# Side-chain changes in a minibinder against a PA2169 family protein

The target was a PA2169 family four-helix-bundle protein from a Bacteroidota bacterium.

Target sequence: MKNKEVISDVNHLLEVCNERIKGYQNAAKNVKDVELKSVFEKYAQQTKKFEEELLPFSDYSSAEEAGTRVIGDTWRVWMDMKAALTDGSRDSMVNACISGEKNAISNYEDTLEDDLPSDLRSILERQLSEIKSAYNHIKTFES

Starting binder sequence: SKPRIRWEIEVAQDLLDLVRKVDERTADRLRSIYDEILRKAAEGADEEVEELLREFFQVAKEFKASQ

This is the structural model for those sequences.
């Protein structure tokens, strides 16, 4: 039987992943730069793979059950508003993704401070490393 | 406070600044909610902060839908 605190941690990270997917998908939809669109789509897909790896440690049947926080689609709403109010500015999309990646990194780091099964800890450390690489890649597009 | 709540407050501030440039009435409404968010966060009232953030983002979402 899985520890209740561990399940809560994983369910929380599934919510973070759902939000990251929607954020990157929205950014890809709004940006006109073909290279950036491809980069954003890549990281949405990367995050779907993260969810597949986390799902066995959750009490959900699918990642969609995690949804997002009650506040919902914070990253997506933010991206929609920025796109509309800045006329789809490339710099606005890049900066929002940088901010969202910092949020994802902080949530992973916070979870890794907990006492976790060793197999889950190894998964989270690798996912965090990949998110940090994504963050650094996105930063190269910052003006 | 949790990293997500702190980040969501930062997102709310950015949205408020963006809306201020295009619609003063909506921005005033968002400012009122945002000020209450800050007061409740200072009190450590995390459940109320989450509810107020929900209200804030719903108002922003409705504004976007009206554009």

Every structure and every effect on binding reported here came from computation, not from measurement.

## 1. V11Y and R54Y

The double mutant V11Y/R54Y ranked worse than the starting design and was dropped. Binder Val11, in helix 1, had rested against target Thr74 and Trp78, while binder Arg54, in helix 3, only grazed target Val70 and Ile71. The mutant could not be placed reliably on the target. Tyrosine may have been too bulky at position 11, but the two changes were not separated.

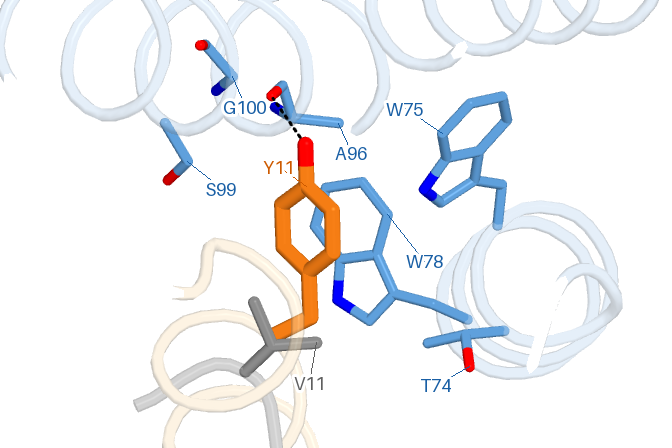
V11Y near target Thr74, Trp75 and Trp78, with the old side chain in gray, the new one in orange and target residues in blue. In every panel, a dashed line is a polar contact in that particular model; the discussion ignores those that don't recur across predictions.

## 2. K64R

K64R was predicted to boost binding greatly and became the best design so far. Lys64, in binder helix 3, had lain against target Asp80 and Met81. Arginine kept those contacts, reached target Ala84 and formed a salt bridge with Asp80. Its longer reach and broad guanidinium group probably suited that carboxylate, outweighing the lost contact between binder Phe57 and target Ile71.

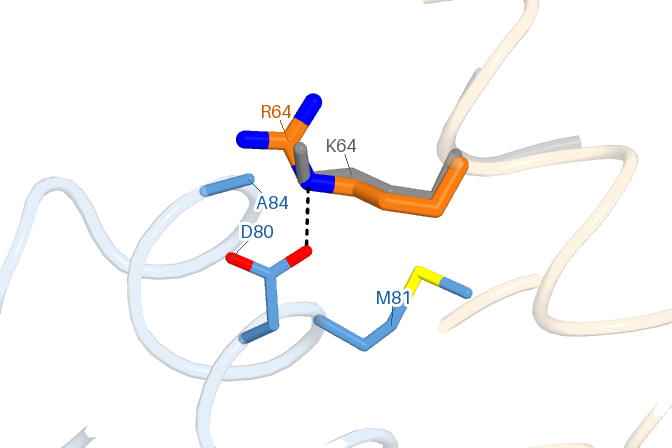
K64R with target Asp80, Met81 and Ala84.

## 3. F63W

Predicted affinity increased with F63W, which was carried forward. In binder helix 3, Phe63 had touched target Met81, and the larger indole spanned both Met81 and Leu85. Binder Ala60 also met Met81, although binder Arg64 lost its packing against target Asp80. Fuller coverage of this hydrophobic patch was the likely benefit.

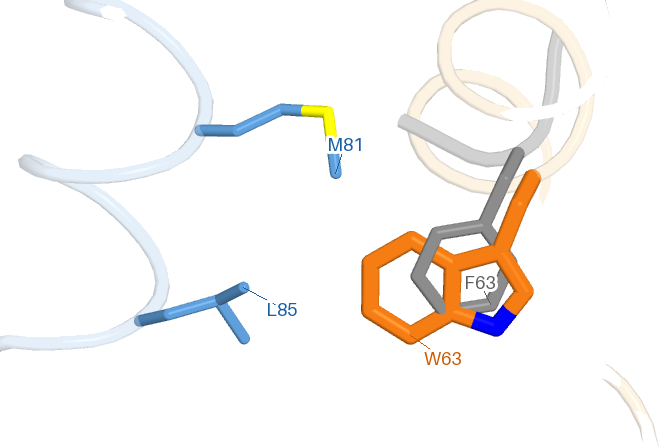
F63W beside target Met81 and Leu85.

## 4. W7Q

W7Q gave a far poorer predicted binder and was discarded. Trp7, in binder helix 1, had nestled among target Thr74, Trp75, Trp78, Gly100 and Asn103 and hydrogen-bonded to target Ser99. With glutamine, no dependable binding arrangement emerged. A smaller, polar side chain presumably could not replace the ring's broad surface.

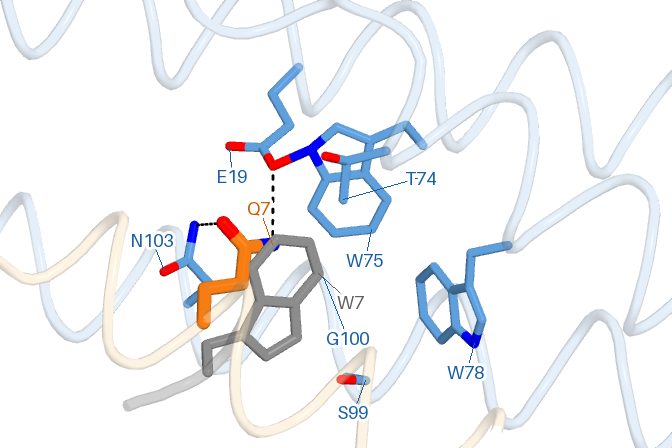
W7Q among target Thr74, Trp75, Trp78, Ser99, Gly100 and Asn103.

## 5. P3K

P3K was predicted to be neutral, so proline stayed. At the start of binder helix 1, Pro3 had leaned on target Ser106 and Asp110, and lysine exchanged that packing for a salt bridge to Asp110. Among other rearrangements, neighbouring binder Arg4 lost its salt bridge to target Glu15 and gained a hydrogen bond to the backbone of target Ile71. The gains and losses may have cancelled out.

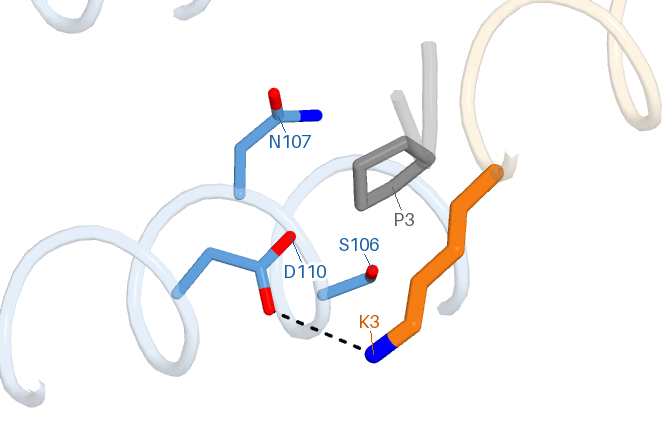
P3K with target Ser106, Asn107 and Asp110.

## 6. R4V and D14M

Together, R4V and D14M ranked far worse than the best design so far, and neither was kept. In binder helix 1, Arg4 had formed salt bridges with target Glu15 and Glu19, while Asp14 had paired with target Lys82 and hydrogen-bonded to target Trp78. Val4 contacted target Arg69 instead, and Met14 retained only packing against Trp78.

The binder also shifted, and its Trp7 lost contact with Trp78. Removing the charged anchors plausibly caused this, though the share of each change was unknown.

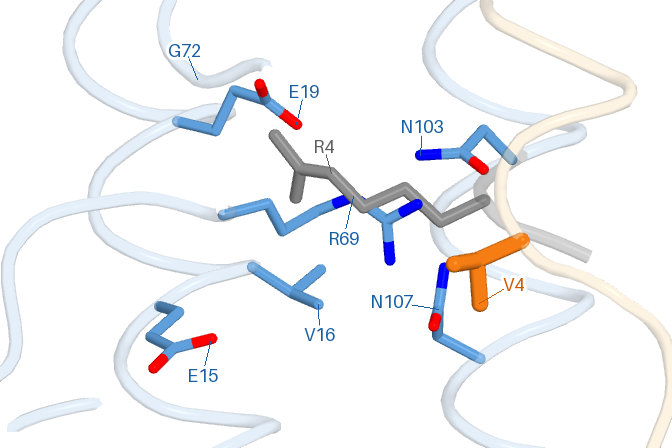
R4V with nearby target residues, including Glu15, Glu19 and Arg69.

## 7. L15V

Shortening binder Leu15 through L15V was predicted to diminish binding, and leucine was retained. From helix 1, it had packed against target Trp78 and Met81, which valine scarcely reached. The contact between binder Ala60 and Met81 also disappeared. The position appeared to need length as well as hydrophobicity.

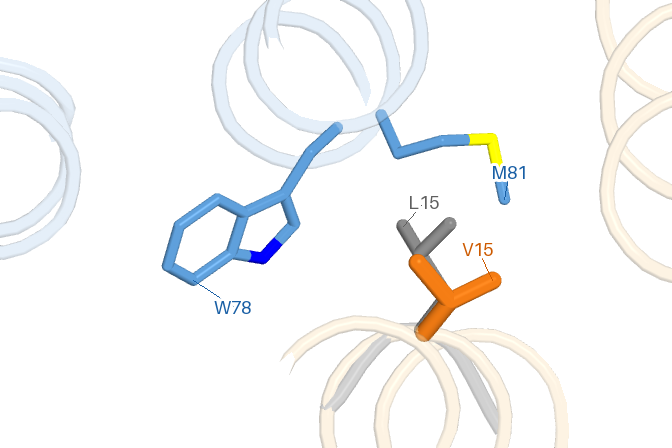
L15V facing target Trp78 and Met81.

## 8. P3L and E8R

The mutant carrying P3L and E8R, both in binder helix 1, was a better predicted binder and became the best design so far. Leu3 kept proline's contacts with target Ser106 and Asp110 and added Asn107. Arg8 touched and hydrogen-bonded to target Thr74, as glutamate had, but no longer put a negative charge beside target Glu19. Binder Trp7 lost its bond to the backbone of target Ser99. Added packing, relieved repulsion or both could have explained the gain.

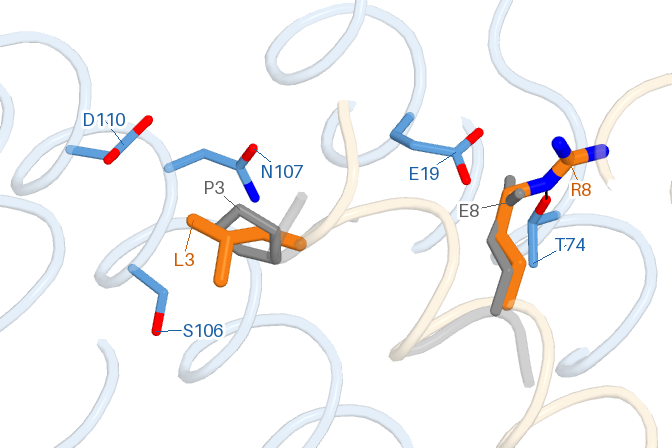
P3L and E8R with target Glu19, Thr74, Ser106, Asn107 and Asp110.

## 9. W7F

W7F left predicted affinity about the same and was not adopted. Like tryptophan, binder Phe7 contacted target Thr74, Trp75, Trp78, Gly100 and Asn103. Its ring could not hydrogen-bond to target Ser99, but binder Glu10 took up that role. Alongside the glutamine result, this suggested that aromatic packing mattered more at position 7 than the indole's own hydrogen bond.

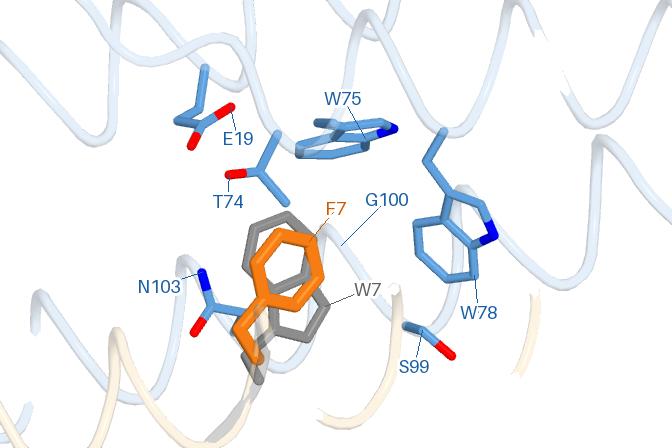
W7F surrounded by target Thr74, Trp75, Trp78, Ser99, Gly100 and Asn103.

## 10. K61Y

K61Y was predicted to be strongly deleterious and was rejected. Lys61, in binder helix 3, had formed a salt bridge with target Asp73 and lain against target Val77, although it sat near the positive target Arg76. Tyrosine preserved only the Val77 contact, and binder Leu18 lost touch with target Leu85. The salt bridge was apparently worth more than any relief from the nearby like charge.

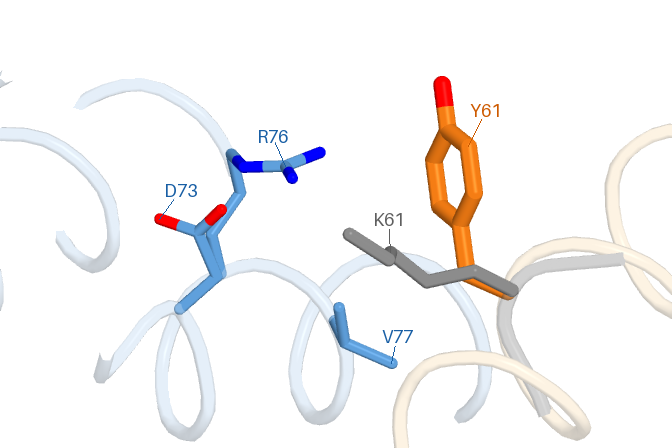
K61Y near target Asp73, Arg76 and Val77.

## 11. R8E and V11I

Predicted affinity decreased when R8E was combined with V11I, so the best design so far stood. Binder Glu8 still hydrogen-bonded to target Thr74, and binder Ile11, like valine, touched target Thr74 and Trp78. The losses lay elsewhere: binder Arg4 gave up its salt bridge to target Glu15, and binder Trp7 its contact with Thr74. Either the restored negative charge or the extra bulk might have disturbed these neighbours.

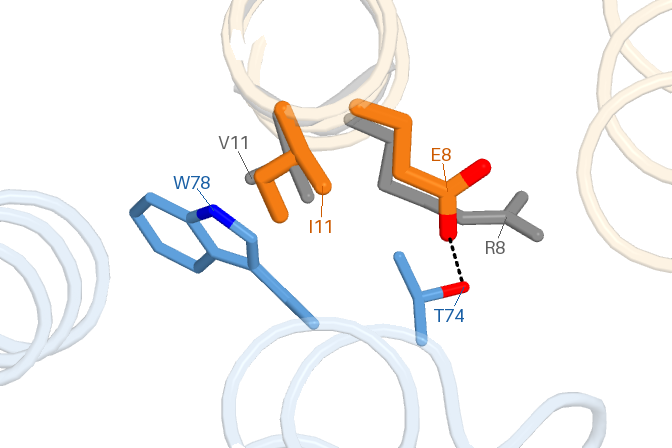
R8E and V11I against target Thr74 and Trp78.

## 12. R8E and L18M

Pairing R8E with L18M yielded a poorer predicted binder, which was set aside. In binder helix 1, Met18 touched target Lys82 and Leu85 just as leucine had. Binder Glu8 held on to target Thr74 but again lay close to target Glu19. Charge repulsion was a reasonable explanation, consistent with mutants 8 and 11, although the exchange between glutamate and arginine was never made alone.

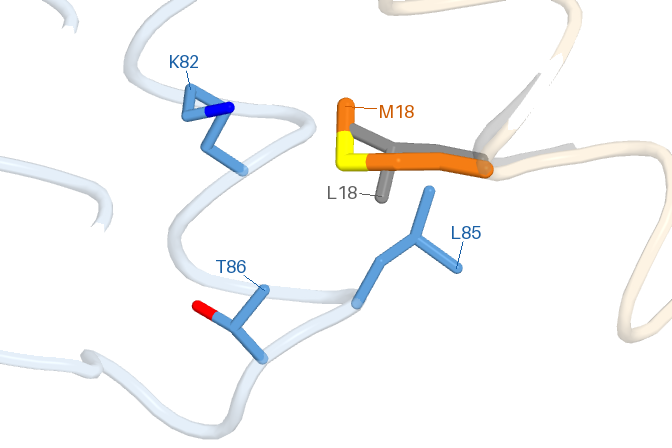
L18M with target Lys82, Leu85 and Thr86.

## 13. A60V

A60V was predicted to be beneficial and joined the best design so far. At this position in binder helix 3, alanine and valine both contacted target Met81, so no new partner accounted for the gain. Valine may have filled the space beside the methionine more snugly. Binder Lys61 was also no longer close to target Arg76, which may have eased repulsion.

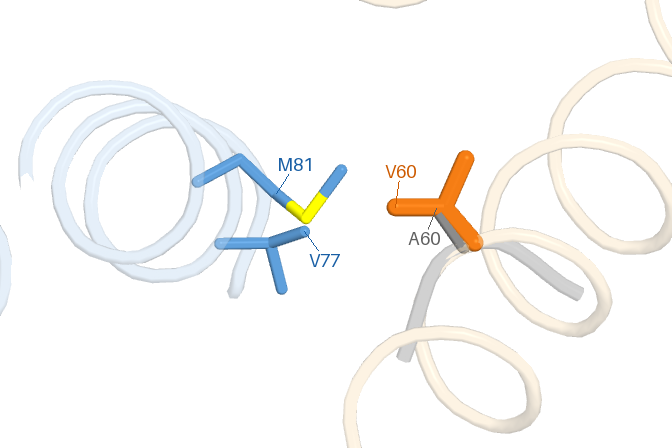
A60V beside target Val77 and Met81.

## 14. R8F

With R8F, predicted affinity decreased sharply, and arginine was kept. Binder Phe8 touched target Thr74 and Ile71 but lacked arginine's hydrogen bond to Thr74. Binder Leu53 and Phe57 also met Ile71, while binder Leu3 lost contact with target Asn107 and binder Arg4 stopped packing against target Glu15 and Glu19. The new hydrophobic contacts seemingly could not repay the missing hydrogen bond and the looser fit at the start of helix 1.

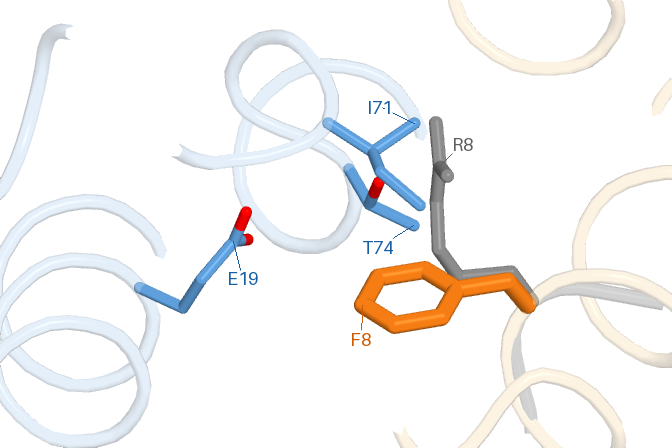
R8F near target Glu19, Ile71 and Thr74.

## 15. L18V

The L18V mutant ranked worse and went no further. In the best design so far, binder Leu18 lay against target Lys82, whereas valine touched target Leu85 instead. The shorter, beta-branched side chain probably could not cover the hydrocarbon stem of that lysine.

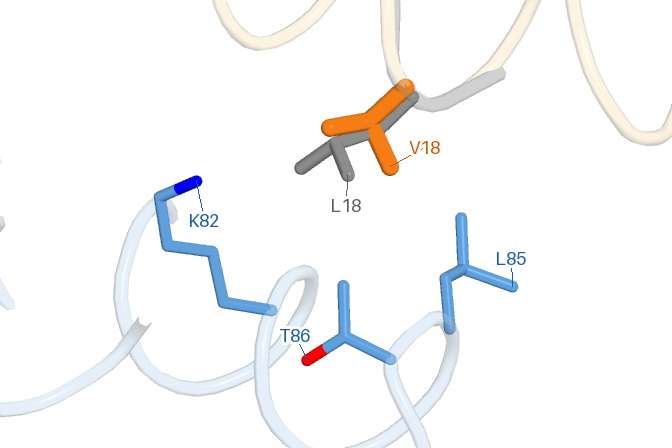
L18V alongside target Lys82, Leu85 and Thr86.

## 16. V11M

V11M was predicted to diminish binding severely and was not retained. Binder Val11 had fitted against target Thr74 and Trp78, while methionine kept Trp78 but traded Thr74 for target Trp75. Binder Trp7 also lost Thr74, and binder Val22 lost target Leu85. A longer side chain likely disrupted a closely fitted spot. The tyrosine and isoleucine mutants agreed with that reading, though each carried a second change.

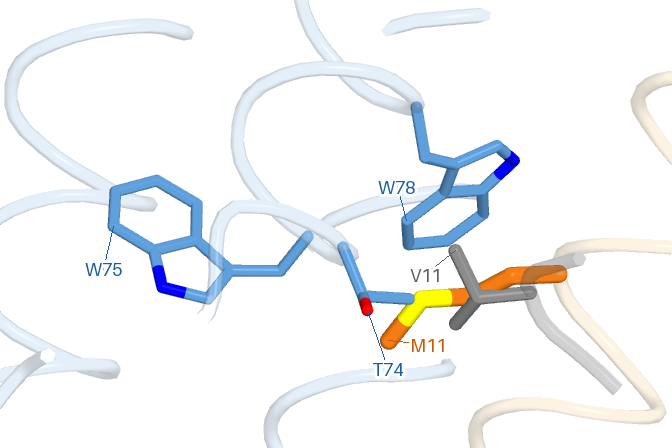
V11M with target Thr74, Trp75 and Trp78.

## 17. W63L

W63L was predicted to be deleterious, so tryptophan remained. Binder Trp63 had covered target Met81 and Leu85, but leucine only brushed Met81. Binder Val60 also moved from Met81 to target Val77. Taken with the phenylalanine comparison, this suggested that a large ring was needed to span the patch.

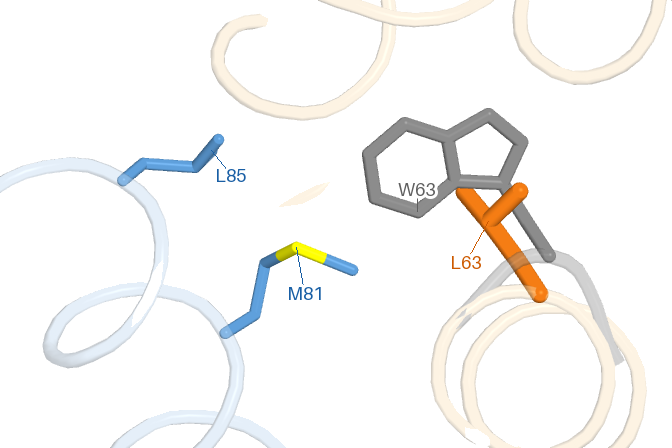
W63L next to target Met81 and Leu85.

## The final design and what the target wants

The best design overall carried P3L, E8R, A60V, F63W and K64R. It ranked far better than the start, and its interface was predicted with confidence.

Final binder sequence: SKLRIRWRIEVAQDLLDLVRKVDERTADRLRSIYDEILRKAAEGADEEVEELLREFFQVVKEWRASQ

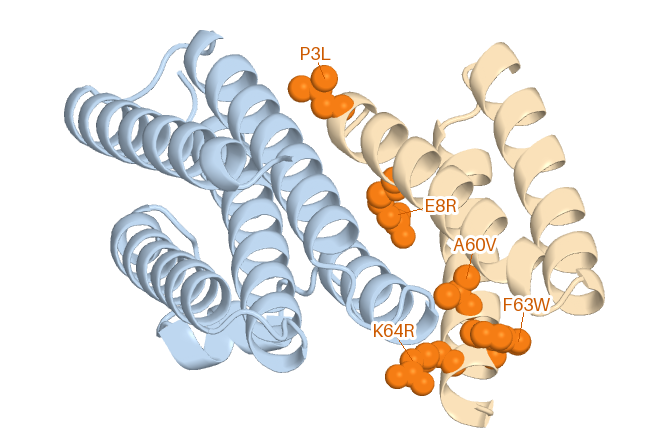
The final complex, with the target in pale blue, the binder in pale orange and side chains that differ from the start as orange spheres.

On binder helix 1, the predictions favored closely fitted hydrophobic residues around target Trp78: an aromatic ring at position 7, either tryptophan or phenylalanine, a compact valine at 11 and leucine at 15. Leucine was also preferred to valine at 18, against target Lys82. On binder helix 3, they favored valine at 60 against target Met81, and tryptophan at 63 across target Met81 and Leu85.

Around this core, the predictions favored complementary charges. The clearest cases were binder Arg64 with target Asp80 and binder Lys61 with target Asp73. Binder Arg4, facing target Glu15 and Glu19, and binder Asp14, facing target Lys82, were supported only as a pair. Position 8 appeared to suit arginine, which hydrogen-bonded to target Thr74 without repelling Glu19. Position 3 seemed more tolerant, and leucine's own contribution there was not isolated.

The predictions disfavored replacing the ring at binder position 7 with glutamine, enlarging 11, shortening 15, 18 or 63, and trading the charged residues that made salt bridges or hydrogen bonds for uncharged, largely hydrophobic ones.